# Shaping a Minibinder Against an SRPBCC Family Protein

The target was an SRPBCC family protein from Bacillaceae, possibly a single domain of it: MKFEFSIDIPAPRDFVWMVAQDPLVRHKWDVRISKYIVHGAQEIGAEVTIYFKVLFLRPRGKAKFLKFQPPTQSILKIESVSPPLVPTGGGTWIMEDIPGGTRMFTRFLLDSHQSKYSPDWLIKFVVKRDTTRSLKNLKKLVLELSEYENGEK

The starting binder had 92 residues: GVPYADLSPEEQKRADFREIREIFEQAKEAWLAAGGDPNLPPSAWYRSPPKLEDNLDLLSPEELAFVLIILSDDPNPPYAKGIEILRRDLNQ

Co-folded model of the target and the binder:
Amino acid sequence: MKFEFSIDIPAPRDFVWMVAQDPLVRHKWDVRISKYIVHGAQEIGAEVTIYFKVLFLRPRGKAKFLKFQPPTQSILKIESVSPPLVPTGGGTWIMEDIPGGTRMFTRFLLDSHQSKYSPDWLIKFVVKRDTTRSLKNLKKLVLELSEYENGEK
Amino acid sequence: GVPYADLSPEEQKRADFREIREIFEQAKEAWLAAGGDPNLPPSAWYRSPPKLEDNLDLLSPEELAFVLIILSDDPNPPYAKGIEILRRDLNQ
Repeated sequence: MKFEFSIDIPAPRDFVWMVAQDPLVRHKWDVRISKYIVHGAQEIGAEVTIYFKVLFLRPRGKAKFLKFQPPTQSILKIESVSPPLVPTGGGTWIMEDIPGGTRMFTRFLLDSHQSKYSPDWLIKFVVKRDTTRSLKNLKKLVLELSEYENGEK
Repeated sequence: GVPYADLSPEEQKRADFREIREIFEQAKEAWLAAGGDPNLPPSAWYRSPPKLEDNLDLLSPEELAFVLIILSDDPNPPYAKGIEILRRDLNQ
């Protein structure tokens, strides 16, 4: 299964990237994630431990960066999930300049053959709902941080 | 002081933003301590300074196939494309 989402954020691409990709900030906007641990610097080959929130489930994933090129693109492949009750896969974030800000594309690939206990319609529903919520949260956080920084001046 | 849970929603938001600013400052400090170029934009702080670009030669054939599949514009990309690329790389 492949999913695509986009959101336009009226902020510089570099700042959007920093808020979106900082490992310690990730859980503050991403409703799908409770903890996000990058082992070392974010670069190709870096290992990541992800504590997911999927409905009532709290699976732990092991992932690896296959591409990390700030401020344009990252690709993360999920190598395993414990317990194995949810599909594995991965995602990409692509950011580009647009007039007045940044357009962020996100794509996910999930292997439905590894999801013995989850029907496709449920996976599609949860992915769409939670990804949409997370992107709206990211946009709100970027804009509110920008306002906060300007107000401190 | 006052515990976070007892702060007003506005005070909690301001505390969260201060925390995020501190997180960004720590990332900058780590970047500079590792020899990072201070003239690069903040997005650079999250990579090792000696290597700012990815080398796809570090990927296994399976990982490269995943990259090609996820970047495809095909809404239902055939898994066979990934297998074909993997098979090709094993034959080289």

The site spanned both helices and strands of the target. In the starting model, the binder's helices 1 and 2 covered a largely helical surface that included the target's Met18, Val25 and Leu145. Its helix 3 lay across a sheet bearing the target's Leu66, Ile75 and Leu109. All structures and changes in binding described here were computed, not measured.

Each candidate added mutations to the baseline, the best binder up to that point.

## Helix 3, helix 1 and the C-terminal strand

Carrying I69Q+L86I, the binder was predicted to attach to the target more firmly. In helix 3, Gln69 rested against the target's Leu109 just as Ile69 had, so that contact did not require a wholly nonpolar side chain. In the binder's strand, Leu86 had made no consistent contact, whereas Ile86 reached the target's Lys67. Isoleucine's β-branching generally suits strands, but either mutation could have supplied the gain. This candidate became the baseline.

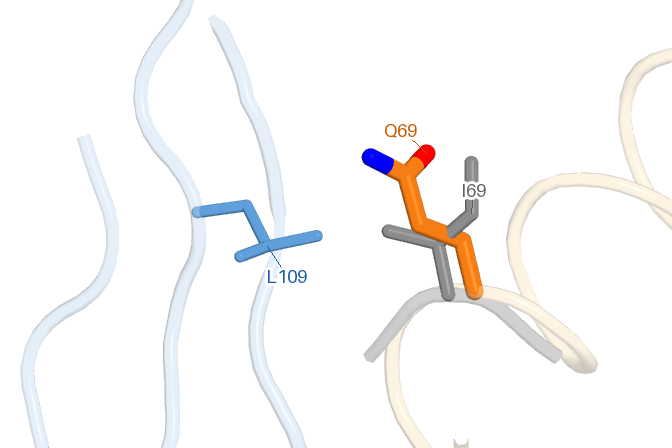
I69Q beside the target's Leu109, with the old side chain in gray, the new one in orange and target residues in blue. The close-ups each come from a single predicted structure, whose polar contacts are dashed; the discussion ignores those that don't recur across predictions.

Binding was modelled for F66W+I70H, which hurt it severely. The binder's Phe66 had lain against the target's Leu66, Lys77, Gly89 and Gly90, and its Ile70 against Ile75, Gly91, Thr92 and Leu109. The candidate could not be placed reliably on the target. A larger ring at 66 may not have fitted, or polar histidine may have suited the nonpolar patch poorly. Neither mutation was kept.

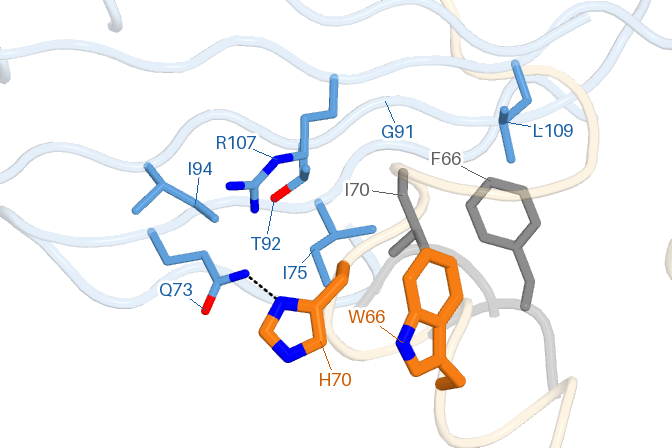
I70H and F66W with target residues including Ile75, Gly91, Thr92 and Leu109.

Variant R21F+R88I, assessed against the target, gave a predicted gain in affinity. In helix 1, Arg21 had touched the target's Tyr148 and formed a salt bridge with Glu149. Phe21 gave up the charge pair but lay against both residues and Leu145 as well.

In the binder's strand, Arg88 had found no lasting partner. Ile88 made backbone hydrogen bonds with the target's Glu4 and Ser6, in the manner of a strand extending a sheet, while its side chain met Phe5 and Lys128. Both mutations plausibly buried more nonpolar surface, though their contributions were not separated. They joined I69Q+L86I in the baseline.

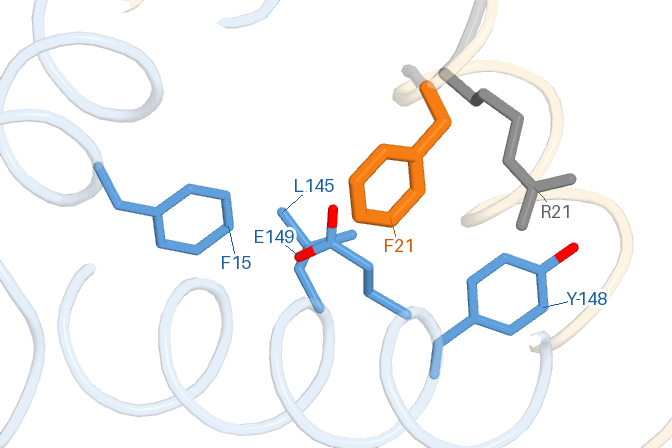
R21F with the target's Phe15, Leu145, Tyr148 and Glu149.

## Helix 1 and the central contacts

E19W+I70W yielded a binder expected to grip the target far less firmly than the baseline. Trp19 leaned on the target's His27 and Lys28 but could not replace Glu19's salt bridge to Lys28. Trp70 still covered the patch around the target's Ile75 and Leu109 and reached Phe108, yet the backbone hydrogen bonds from position 70 to Lys2 and Arg107 disappeared. The bulky ring may have held the backbone away. The baseline stood.

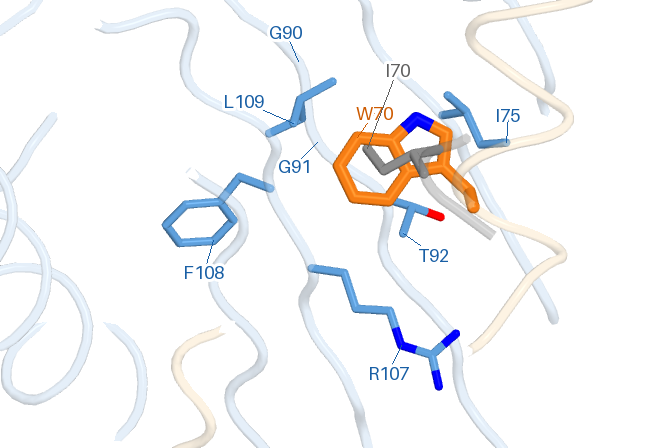
I70W with target residues including Ile75, Arg107, Phe108 and Leu109.

There was reason to expect that F17R+A27F would make binding much weaker. The binder's Phe17 had nestled among the target's Leu141, Glu144, Leu145 and Tyr148, whereas Arg17 offered only a salt bridge to Glu144. Phe27 made fuller contact with the target's Asp22 than Ala27 had. These additions apparently could not repay the lost aromatic packing, and the pair was discarded.

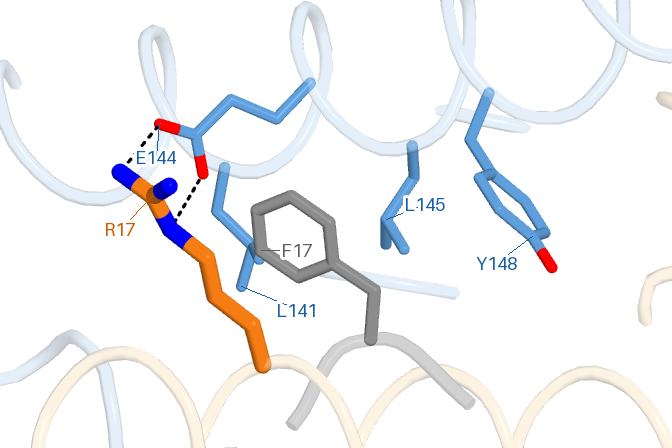
F17R with the target's Leu141, Glu144, Leu145 and Tyr148.

With I23R+D54W, the binder was predicted to attach much less firmly. Arg23 gained a salt bridge to the target's Asp22 but lost Ile23's contact with Val25. In a binder loop, Asp54 had hydrogen-bonded to the backbone of the target's Ile44 and Phe68. Trp54 lost those bonds, instead bonding to the backbone of Leu66 and touching Lys67. A small carboxylate can accept hydrogen bonds that an indole cannot, which may explain part of the loss. Neither mutation was retained.

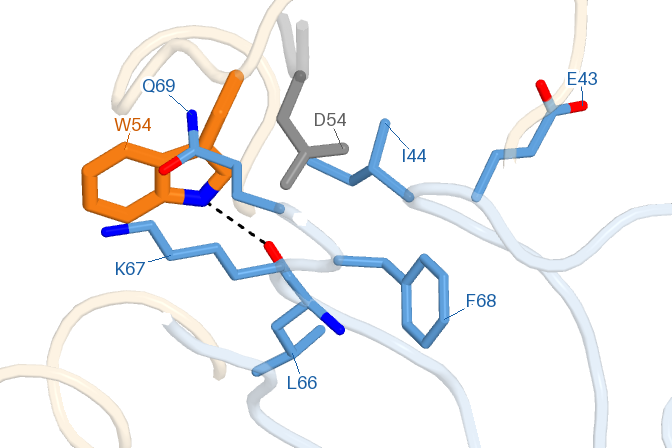
D54W with target residues including Ile44, Leu66, Lys67 and Phe68.

Binding was computed for F17I+R47F, which hurt it greatly. Ile17 kept contact with the target's Leu145 and Tyr148 but fell short of Leu141 and Glu144, suggesting that hydrophobicity without phenylalanine's reach was insufficient. In the loop after helix 2, Phe47 lay against the target's Phe68 and Pro70 but could not donate Arg47's hydrogen bond to the Phe68 backbone. The baseline was unchanged.

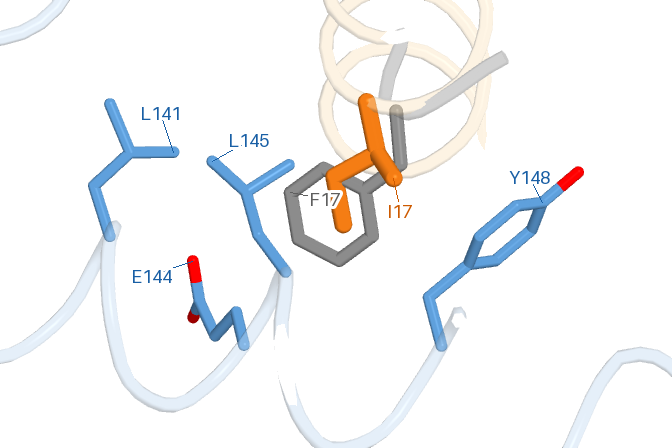
F17I with the target's Leu141, Glu144, Leu145 and Tyr148.

## Nonpolar positions in and around the helices

Variant L58K+L71V showed a predicted loss in affinity. The binder's Leu58 had only grazed the target's Ile44, and Lys58 made no regular contact. At the end of helix 3, Val71 preserved the backbone hydrogen bond to the target's Arg107 but lost Leu71's packing against Gln73 and Ile75. Valine is shorter and less suited to helices, making it the likelier cause. The pair was dropped.

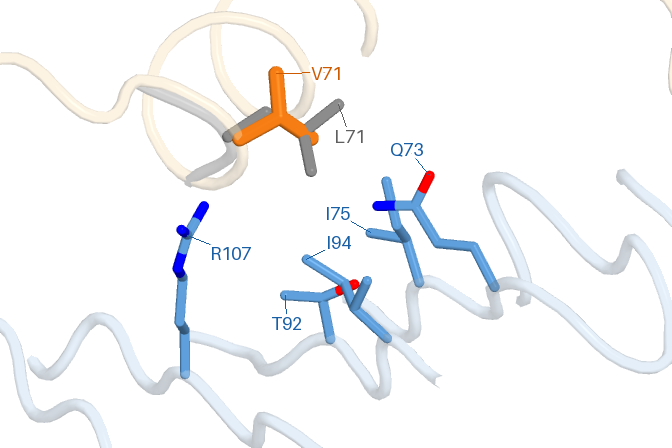
L71V with target residues including Gln73, Ile75 and Arg107.

I20Q+D89S produced a binder modelled to hold the target far less firmly. In helix 1, Ile20 had fitted against the target's Lys28, Leu141 and Leu145, while the binder's Asp89 had merely brushed Ser6. No dependable bound arrangement emerged, so the new contacts could not be read. A polar amide facing the target's leucines was the more plausible problem. The baseline was kept.

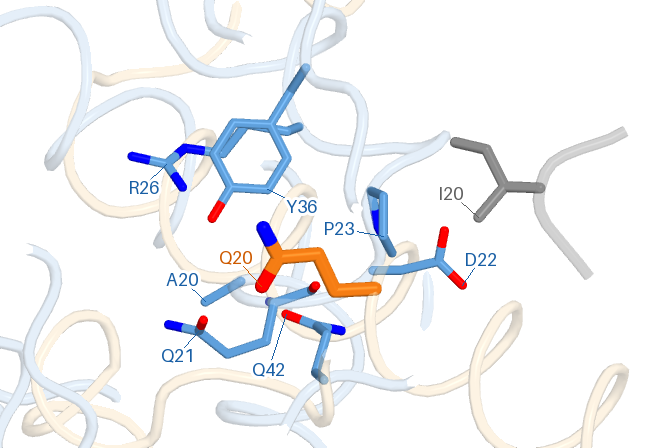
I20Q, with the variant laid onto the earlier design's pose, near target residues including Gln21, Asp22, Pro23 and Arg26.

S48P+I70P was expected to make binding much weaker. Ser48 had scarcely reached the target, and Pro48 gained contact with its Phe68. Pro70 retained a backbone hydrogen bond to the target's Arg107 but lost all of Ile70's packing. The binder also shifted, and its Arg47 and Asp54 lost their bonds to the backbone of the target's Phe68 and Ile44, respectively. Proline lacks an amide hydrogen and may have distorted helix 3. Neither proline was carried forward.

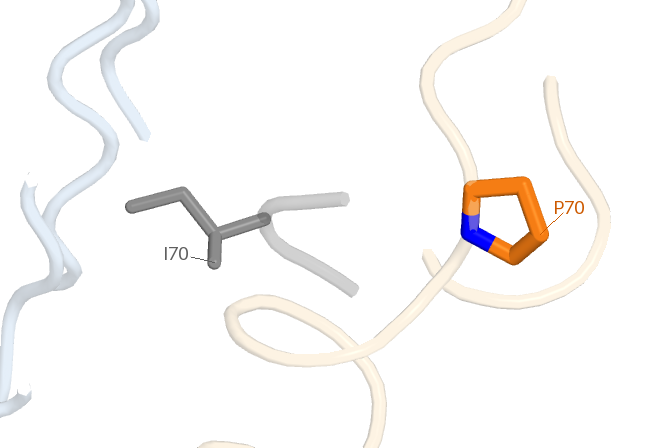
I70P, with the old binder laid onto the new pose and no target residue close enough to be drawn.

## The strand and the connecting loops

Carrying E19M+I88M, the binder was predicted to attach far less firmly. Met19 only skimmed the target's Lys28, with no charge to sustain the salt bridge, and the binder's Ile23 and Phe24 lost contact with the target's Val25. Met88 reproduced Ile88's backbone bonds and packing partners, so its contacts did not explain the decline. The visible damage lay mainly along helix 1, and the baseline remained.

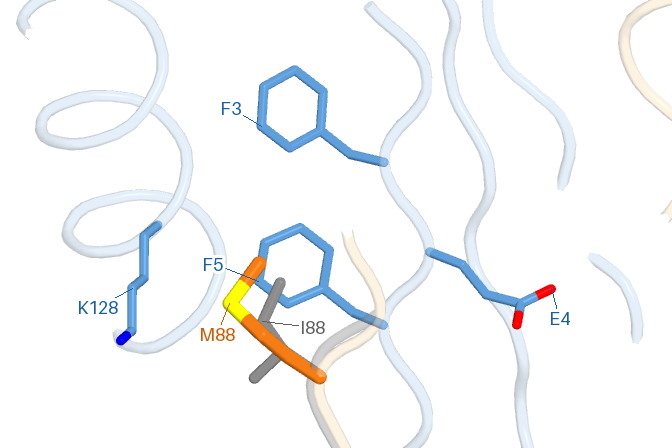
I88M with the target's Phe3, Glu4, Phe5 and Lys128.

Binding was modelled for F24E+I88V, which impaired it sharply. The binder's Phe24 had covered the target's Met18, Val19, Asp22 and Val25. Glu24 touched only Met18 and brought a negative charge to a mostly nonpolar surface beside an aspartate. The binder's Pro42 and Trp45 also lost the target's Met18. Val88 maintained strand pairing and contact with the target's Phe5, but no longer reached Lys128. Losing the ring probably mattered more, although this was not isolated. Both mutations were set aside.

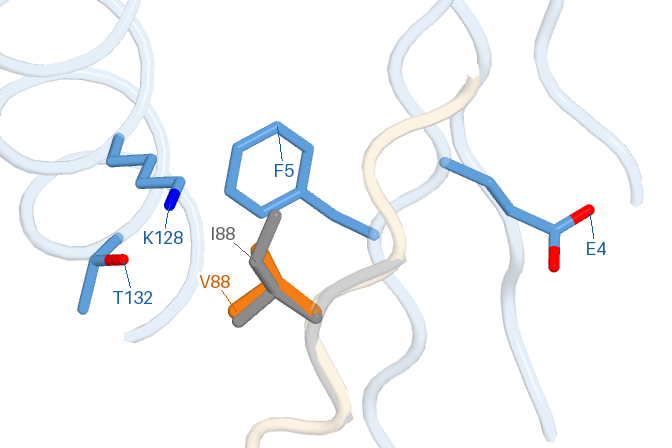
I88V with the target's Glu4, Phe5, Lys128 and Thr132.

Variant R47M+R87N gave a computed loss in affinity. Met47 still rested on the target's Pro70 but, like Phe47, could not hydrogen-bond to the Phe68 backbone. Asn87 hardly reached the target's Glu4, with which Arg87 had formed a salt bridge. Each arginine had thus supplied a polar interaction that its replacement lacked, and both stayed in the baseline.

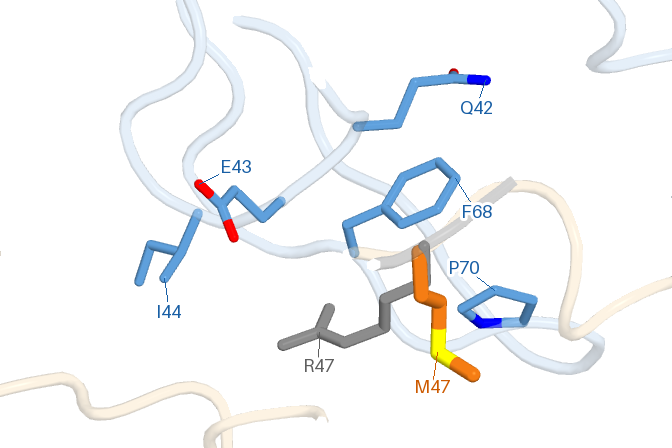
R47M with target residues including Ile44, Phe68 and Pro70.

L59Y+L90K yielded a binder predicted to grip much less firmly. Leu59 had bridged the target's Ile44 and Leu66, whereas Tyr59 left Ile44 and added a hydrogen bond to the Leu66 backbone. Just beyond the binder's strand, Leu90 had paired its backbone with the target's Ser6 and settled against Ile7, Thr132 and Leu135. Lys90 lost that anchorage and only grazed Ile7, Lys136 and Lys139, perhaps repelled by the lysines. The pair was not adopted.

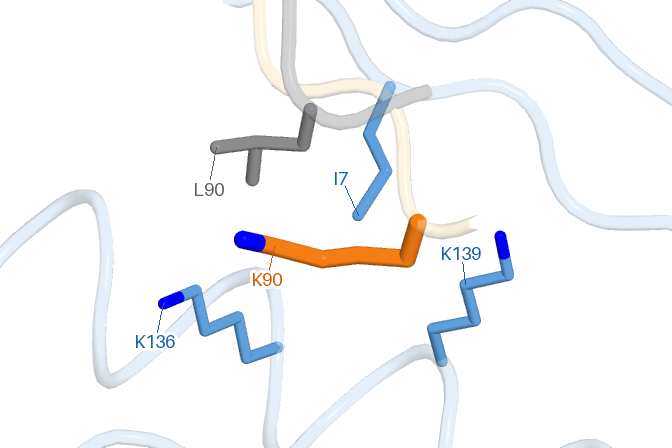
L90K, with the old binder laid onto the new pose, near the target's Ile7, Lys136 and Lys139.

There was reason to expect much weaker binding from S43R+L59F. In helix 2, Ser43 had hydrogen-bonded to the target's Asp14 and touched Trp17. Arg43 formed a salt bridge with Asp14 but lost Trp17, while Phe59 kept Leu59's partners. As with Tyr59, the binder's Arg47 and Asp54 lost their bonds to the backbone of the target's Phe68 and Ile44. Larger side chains may have displaced these loops. The baseline was retained.

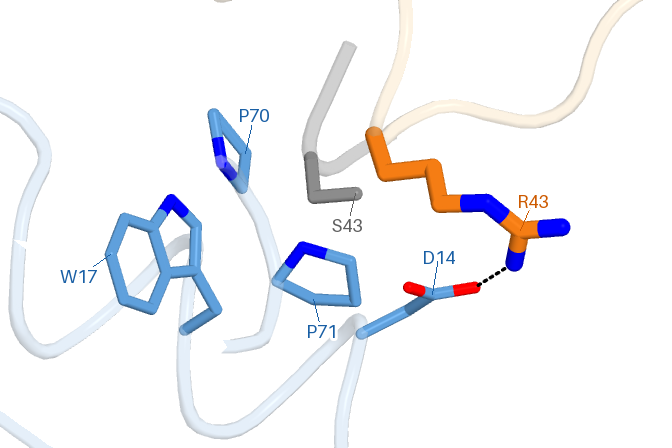
S43R with the target's Asp14, Trp17, Pro70 and Pro71.

## What the target asks of a binder

The best design carried R21F+I69Q+L86I+R88I. Its modelled interface was confident, and it was predicted to bind far better than the starting binder.

Final sequence: GVPYADLSPEEQKRADFREIFEIFEQAKEAWLAAGGDPNLPPSAWYRSPPKLEDNLDLLSPEELAFVLQILSDDPNPPYAKGIEIIRIDLNQ

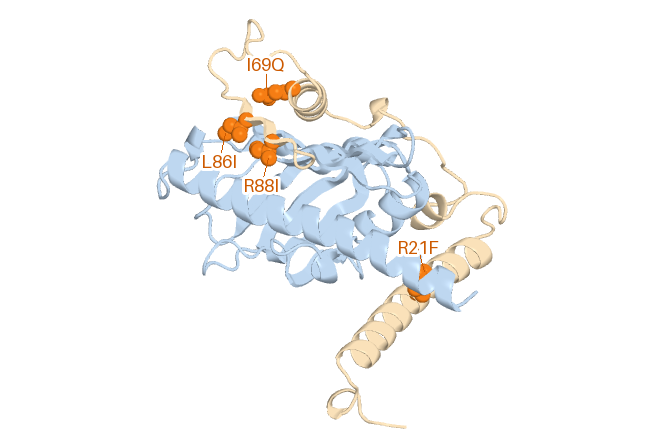
The whole final complex, with the target in pale blue, the binder in pale orange and side chains that differ from the start as orange spheres.

Because mutations came in pairs, the preferences of individual positions remain inferences. The predictions favored a nonpolar face on the binder's helix 1, with Phe17, Ile20 and Phe21 against the target's Leu145 and its neighbors, and Ile23 and Phe24 over its Val25. On helix 3, they favored Phe66, Ile70 and Leu71 around the target's Ile75. Position 70 appeared to need a medium-sized aliphatic side chain, since candidates with histidine, tryptophan or proline there all fared much worse.

The predictions also favored extending the target's sheet. In the final model, the binder's Ile86, Ile88 and Leu90 paired their backbones with the target's Lys2, Glu4 and Ser6, while their side chains met its Phe3, Phe5 and Ile7, respectively.

The polar groups worth keeping had specific partners: binder Glu19 with target Lys28, Ser43 with Asp14, Arg87 with Glu4, and binder Arg47 and Asp54 with the target's backbone. The predictions argued against trading these for bulk, putting rings in place of the binder's Leu59, or giving its nonpolar anchors polar or charged side chains, even where a new salt bridge resulted.